# Side-chain choices in a nanobody against an RNA recognition motif

The target is an RNA recognition motif (RRM, also called an RBD or RNP domain).

Target sequence: MVKIFVGGLRPDVSELDLVMYISLYAQVNTIKVVRDKVTKRCKGYAFLEMASQAEAEKAVSMLNGETFSGQVLNIKISEEPAPAPKPYVKASKPYENRRPRS

Starting nanobody, numbered sequentially along the chain: ELQLVESGGGLVQAGGSLTVSCAASGRSFSDYGFAWSRQAPGKERELVAGITDSGTKVYADTVKGRFTISRDNAKNTLYLQMNSLKPEDTAMYYCAAIKVSRRSGGSVLEYWGQGTQVTVSG

Backbone model:
């Protein structure tokens, strides 16, 4: 199994909504949304275990930089932490203001 | 459109078990993901368990190992098996159907049932 990092999550994110969205493109085995232990609000990111390396690559390829619940997702395959402290700014689209959800 | 009706709630002693069901009427049951959420008096509604259209399951930490979500696409029915019940599990349990589009924020269509009460006495 291959773990991916998914950032760009709202504090009120739903595990199911996120898994449903990612599952449109790639098979997810498990999800862990990182939450504050007291407030239960999402800290802005989650980790997912993908069925394979190929599924993890599909998720990144198809979904990194896409919008979910009004925020832009940052998705990367989570190898052991590469301690590459580099002055890099990700190229991403500005957050778009969306019309109210239906 | 999808209409959802929960059933199977009731009073149960702590340590006991209960299965709640959600019957769906409408089209395309198999295209939806489903969730059980609960709301206790004075608290916000919280996700208890979810299952995607592809069968992936998610659980709240507070119910992991005790609750099992399942779906029967042939019967258009969603289930939540609740074991080792605690007074803290007392709540109105709601079934929800969820469909996510792939574009523009992953637009979410949600349909909710009216809920079924589960009361756990200790």
């Amino acid at each position: 199994m291959v773990k991916i990092f998914v950032g760009g999550l709202r504090p009120d994110v739903s595990e199911l909504d996120l898994v449903m969205y990612i599952s449109l493109y790639a098979q997810v085995n498990t999800i862990k949304v990182v939450r504050d232990k007291v407030t239960k609000r999402c800290k802005g990111y989650a980790f997912l275990e993908m069925a394979s390396q190929a599924e993890a690559e599909k998720a990144v390829s198809m979904l990194n930089g896409e919008t979910f619940s009004g925020q832009v997702l940052n998705i990367k395959i989570s190898e052991e932490p590469a301690p590459a402290p580099k002055p890099y700014v990700k190229a991403s689209k500005p957050y778009e203001n969306r019309r109210p959800r239906s | 459109e999808l209409q959802l009706v929960e059933s199977g709630g009731g009073l149960v002693q702590a340590g006991g078990s209960l299965t709640v069901s959600c019957a769906a009427s409408g089209r395309s049951f198999s295209d939806y993901g489903f969730a059980w959420s609960r709301q206790a008096p004075g608290k916000e509604r919280e996700l208890v368990a979810g299952i995607t259209d592809s069968g992936t399951k998610v659980y709240a930490d507070t119910v992991k190992g005790r609750f099992t979500i399942s779906r029967d696409n042939a019967k258009n029915t969603l289930y939540l098996q609740m074991n080792s019940l605690k007074p803290e599990d007392t709540a109105m349990y709601y079934c929800a159907a969820i469909k996510v589009s792939r574009r523009s924020g992953g637009s979410v269509l949600e349909y909710w049932g009216q809920g079924t009460q589960v009361t756990v006495s200790g």

All structures and effects on binding described here are computed predictions, not measurements.

## The CDRs and the target helix

The first mutant carries V100I in the binder's CDR3, and predicted affinity is essentially unchanged. V100 rests against M20 and Y21 of the target, and the longer isoleucine keeps both while also reaching D17. Nearby, binder R102 shifts its packing from target Y25 to L24. There appears to be room for an extra carbon but little reward for it, so the starting design is kept.

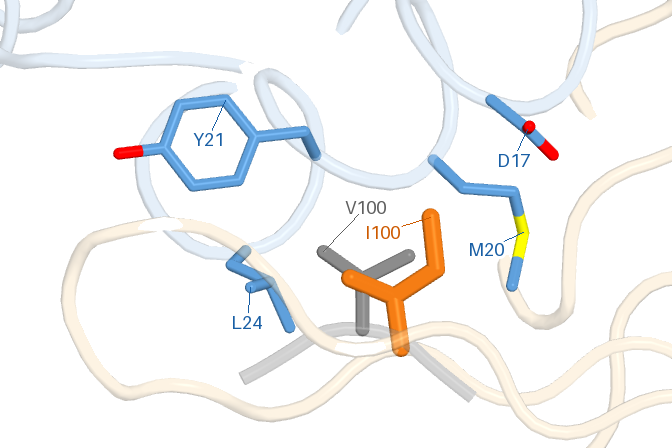
V100I beside target D17, M20, Y21 and L24, with the old side chain in gray, the new one in orange and target residues in blue. Each close-up shows one of several predicted models, with close polar atoms joined by dashes; the description keeps to bonds found in a majority of the models.

The next mutant combines T56W in CDR2 with V100W and V108H in CDR3, and it is a poorer predicted binder. In the starting binder, T56 lies against target V19 and hydrogen-bonds to the backbone of V28, while binder V100 covers target M20 and Y21 and binder V108 only grazes target D17. The mutant cannot be placed reliably on the target, so its contacts are unknown. The bulky rings may crowd the interface, but no single edit can be blamed, and none is kept.

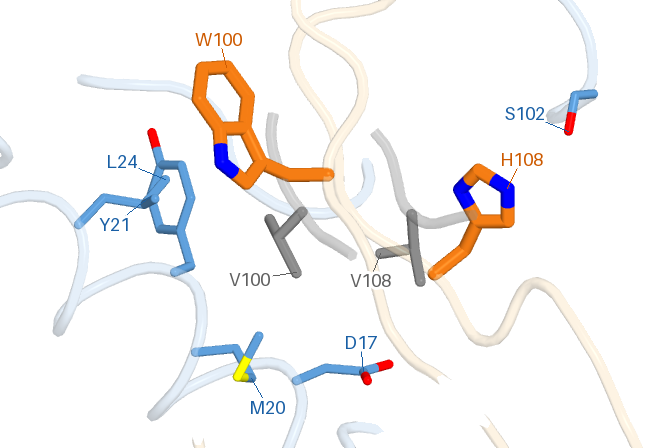
V100W and V108H laid onto the earlier design's pose, near target D17, M20, Y21 and L24.

With G33M in CDR1 and G50A and T56N in CDR2, predicted affinity rises sharply. Binder G33 hardly reaches target M20, whereas methionine lies against both M20 and L24. Binder position 50 goes from brushing target L16 to resting its new methyl group on M20. Binder N56 keeps the hydrogen bond to the target's V28 backbone but leans on Q27 in place of V19. The pose also shifts: binder V58 gains target V28 and T30, and framework L47 forms a backbone hydrogen bond to target E15.

A plausible reading is that replacing the glycines fills space over the hydrophobic face of the helix, although the credit cannot be divided among the edits. All three are carried forward in the best design so far.

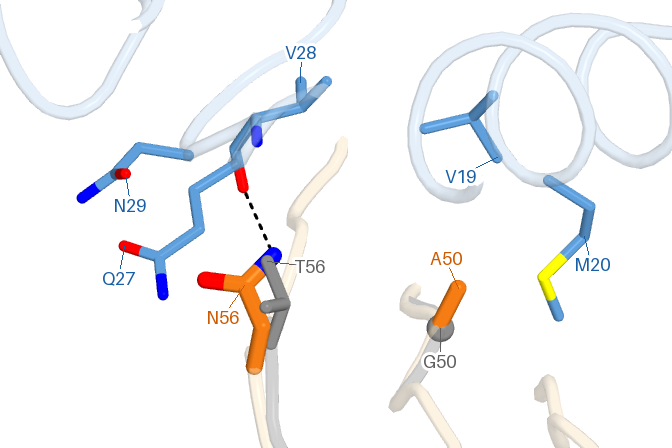
T56N and G50A near target V19, M20, Q27, V28 and N29, with the old binder laid onto the new pose.

Adding A35V in CDR1 gives a far poorer predicted binder. Both alanine and valine contact target L16, but the mutant loses the hydrogen bond between binder L47 and target E15. Alanine probably fills the available space already, so that a branched side chain nudges the surfaces apart. Being hydrophobic does not by itself make a residue suit a hydrophobic partner, and A35 stays.

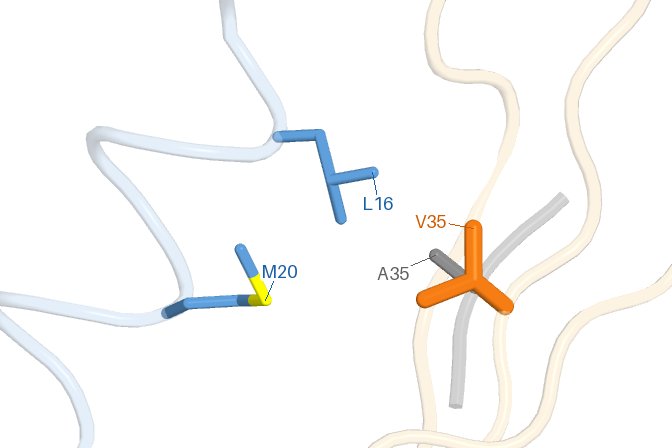
A35V with target L16 and M20.

## The target strand and the flanks of the helix

The CDR2 edit Y59Q increases predicted affinity. With either residue, the binder's main chain at position 59 hydrogen-bonds to the main chain of target N29 and I31, much as neighboring strands pair in a sheet. The only contact change is that binder R102 stops packing against target L24, so the contacts do not explain the gain. A slimmer, more flexible side chain may simply sit more easily beside the strand. Q59 joins the best design so far.

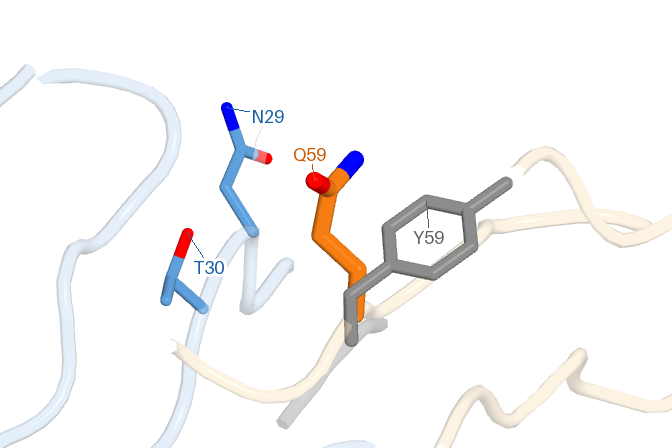
Y59Q alongside target N29 and T30.

F34L, in CDR1, is predicted to be harmless but brings no benefit. Phenylalanine and leucine each make only glancing contact with target M20. This position seems to contribute little directly to the interface, even though its neighbors in the chain both meet the helix. The binder keeps F34.

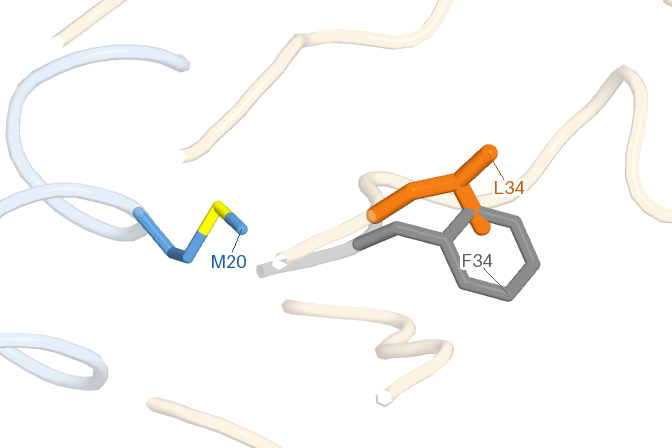
F34L and target M20.

When I51T in CDR2 is combined with S101R and E110Y in CDR3, predicted affinity falls. Binder I51 skims target M20 and binder S101 skims target Y21 and L24, and neither replacement holds a consistent contact. Binder E110 sits close to the similarly charged target D17, whereas tyrosine hydrogen-bonds to D17 and lies against L16. Elsewhere, binder L47 gains target L16 and binder V58 loses target T30.

Exchanging a repulsion for a hydrogen bond looks attractive, yet the mutant as a whole does not profit. The cost could come from any of the edits, and all are set aside.

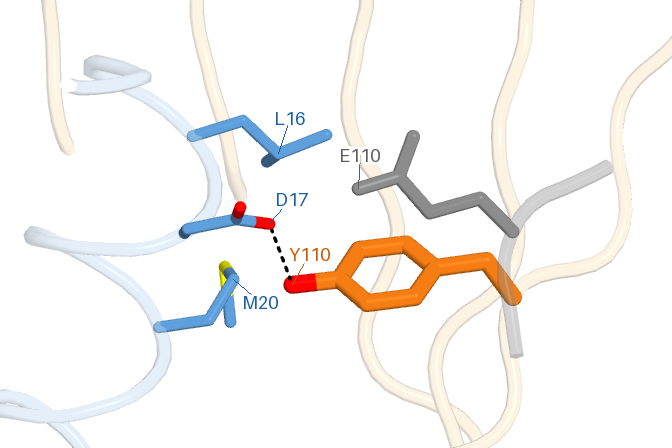
E110Y facing target L16, D17 and M20.

The single CDR2 edit V58F is predicted to be very harmful. Valine fits among target V19, V28 and T30. Phenylalanine touches these and also N29 and I31, while binder L47 picks up target L16 and V19. However, binder Q59 and D61 both lose their main-chain hydrogen bonds to target I31, and L47 loses its bond to target E15. The ring seems to act as a wedge, touching more of the target while prying the paired backbones apart. V58 is retained.

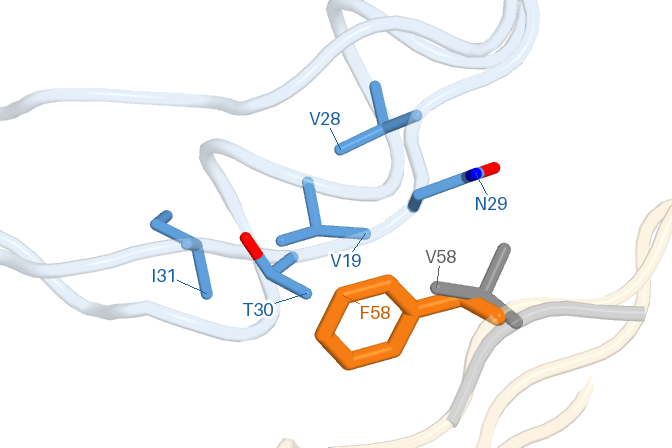
V58F among target V19, V28, N29, T30 and I31, with the old binder laid onto the new pose.

## The middle of CDR3

S104T leaves predicted affinity about where it was. Binder S104 lightly brushes target T67 and S69, and threonine adds an equally faint contact with F68. Binder R102 also settles back against target L24. An added methyl group at such a loose contact probably buries too little surface to matter, and the edit is not carried forward.

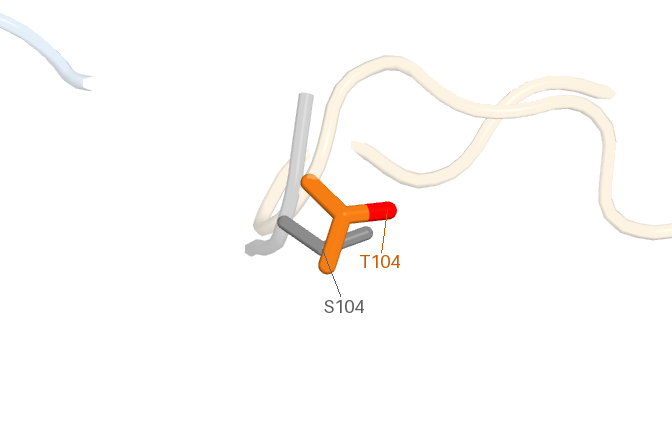
S104T in the binder, with no target residue close enough to be drawn.

At the adjacent position, G105Q makes neither a better nor a poorer predicted binder. Glycine scarcely meets target Y21 and T67, whereas glutamine rests against both, and binder R102 again regains target L24. The added packing may be offset by the cost of ordering a long polar side chain. The best design so far keeps G105.

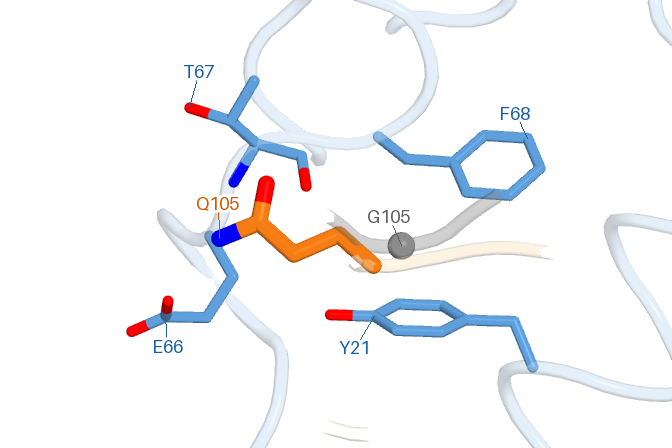
G105Q near target Y21, E66, T67 and F68.

## The hydrophobic patch and its borders

The next mutant brings together M33G in CDR1, V58F in CDR2 and V100I in CDR3, and predicted affinity decreases steeply. Binder G33 gives up the methionine's hold on target M20 and L24, leaving only a trace of contact with M20. Binder F58 again spreads onto target N29 and I31, and the same hydrogen bonds to I31 and E15 disappear. New contacts do not compensate: binder I100 reaches target D17, binder L47 meets target L16, and binder T52 and N56 engage target S23.

Because V58F causes a large loss alone, this mutant cannot show what removing the methionine costs. None of its edits is kept.

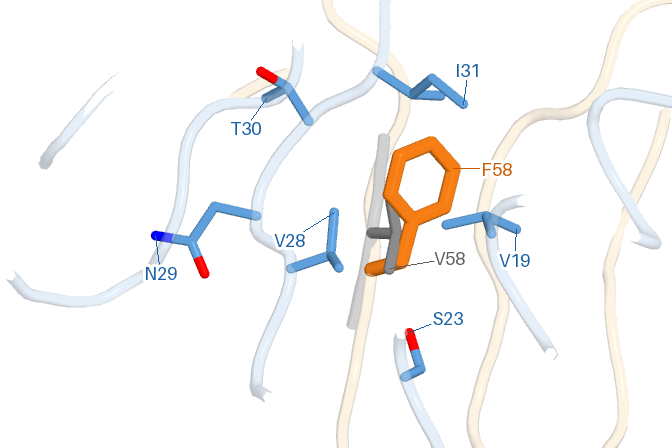
V58F with target V19, S23, V28, N29, T30 and I31.

Combining A35W in CDR1 with V100W and R102L in CDR3 produces a much poorer predicted binder. Beforehand, binder A35 contacts target L16, binder V100 covers target M20, Y21 and L24, and binder R102 lies against target Y25 while hydrogen-bonding to the backbone of L24. No trustworthy arrangement of the mutant complex emerges. Tryptophan is unlikely to fit at position 35 if valine is already too large, and a leucine side chain cannot donate a hydrogen bond, but these remain inferences about edits made together. The best design so far is unchanged.

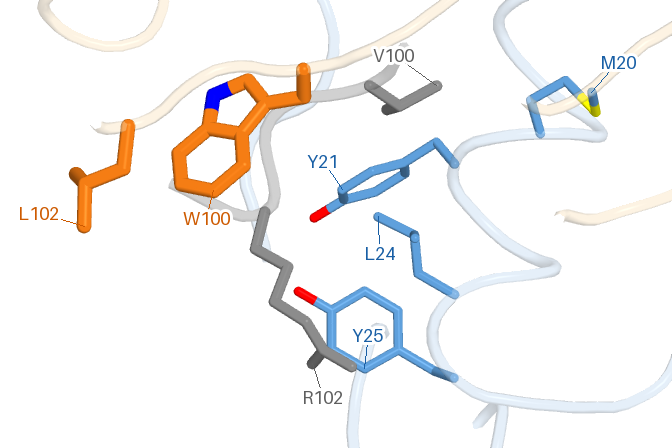
V100W and R102L laid onto the earlier design's pose, beside target M20, Y21, L24 and Y25.

M33F, in CDR1, is predicted to be helpful. Phenylalanine keeps the methionine's contacts with target M20 and L24 and extends to S23, while binder R102 regains its packing against target L24. Target M20, S23 and L24 lie on adjacent turns of the helix, and a broad, flat ring probably covers them more fully than a narrow, flexible chain. F33 becomes part of the best design so far.

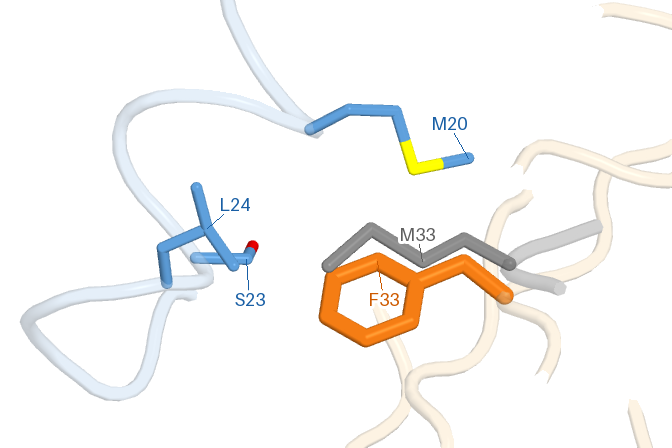
M33F against target M20, S23 and L24.

Predicted affinity holds steady with the CDR2 edit K57R. Lysine and arginine both pass only lightly by target V28 and N29, and no other contact changes. The swap preserves the positive charge and apparently offers arginine no new partner, so K57 remains.

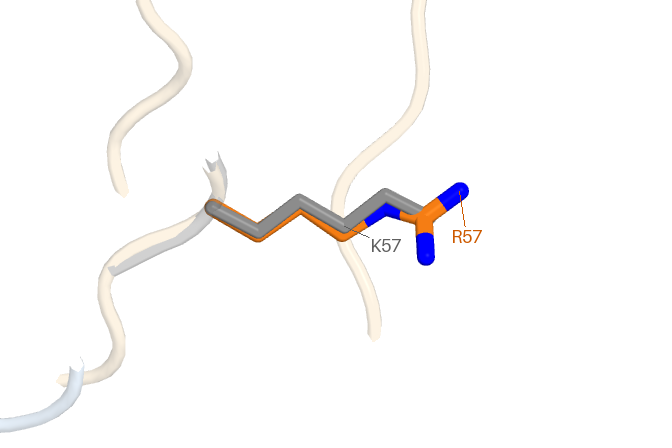
K57R in the binder, with no target residue near enough to appear.

With E110V in CDR3, predicted affinity decreases. The edit removes the negative charge near target D17 and adds a hydrophobic contact with target L16. Both changes look favorable, so the contacts do not account for the result. Glutamate may help shape CDR3 or suit a partly solvated site. Either idea would also fit the earlier mutant containing E110Y, although that one carries other edits. The binder keeps E110.

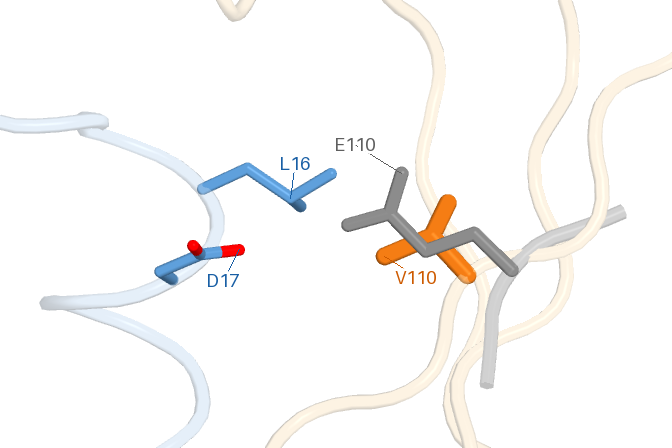
E110V next to target L16 and D17.

The CDR1 edit F33I makes predicted affinity fall a long way. Where phenylalanine spans target M20, S23 and L24, isoleucine reaches only M20. Binder A35 and L47 gain contact with target L16, and binder E46 comes close to the like charge of target E15. Isoleucine branches next to the backbone and probably lacks the reach that methionine and phenylalanine share. F33 is retained.

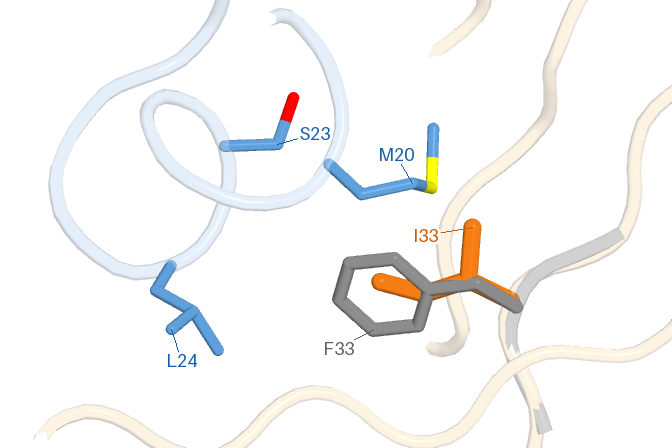
F33I with target M20, S23 and L24.

## The interface as a whole

The best design overall carries G33F, G50A, T56N and Y59Q, and it is a far better predicted binder than the starting nanobody.

Final sequence: ELQLVESGGGLVQAGGSLTVSCAASGRSFSDYFFAWSRQAPGKERELVAAITDSGNKVQADTVKGRFTISRDNAKNTLYLQMNSLKPEDTAMYYCAAIKVSRRSGGSVLEYWGQGTQVTVSG

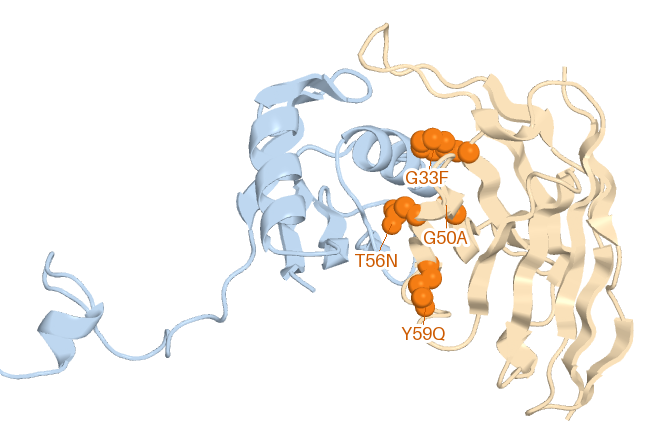
The whole final complex, with the target in pale blue, the binder in pale orange and the side chains that differ from the start as orange spheres.

The predictions favor a binder that covers the hydrophobic face of the target helix, formed by L16, M20 and L24. Binder position 33 needs a nonpolar side chain long enough to reach target L24: phenylalanine does best, methionine less well, and isoleucine much worse than phenylalanine. Binder I98, V100 and W112 complete the cover, and binder R102 hydrogen-bonds to the target's L24 backbone. A medium aliphatic residue suits position 100. Both mutants with tryptophan there fare worse, though each has other edits.

The predictions also favor close backbone pairing, with binder Q59 and D61 set against target N29 and I31. Glutamine is preferred to tyrosine at 59, and a compact valine at 58 leaves the pairing intact. Binder N56 bonds to the backbone of target V28, and binder K64 forms a salt bridge with target E49. The binder's A50 and N56 are supported only as part of a combined change, while D61, K64, I98 and W112 are implicated by their contacts alone.

The changes to avoid are added bulk at binder position 35, an aromatic ring at 58, a short branched residue at 33, and replacing E110 merely because its charge looks misplaced. The edits tried at 34, 57, 104 and 105 make little difference. On this target, additional contacts do not by themselves raise predicted affinity, and the favored designs cover the helix while keeping the backbones paired.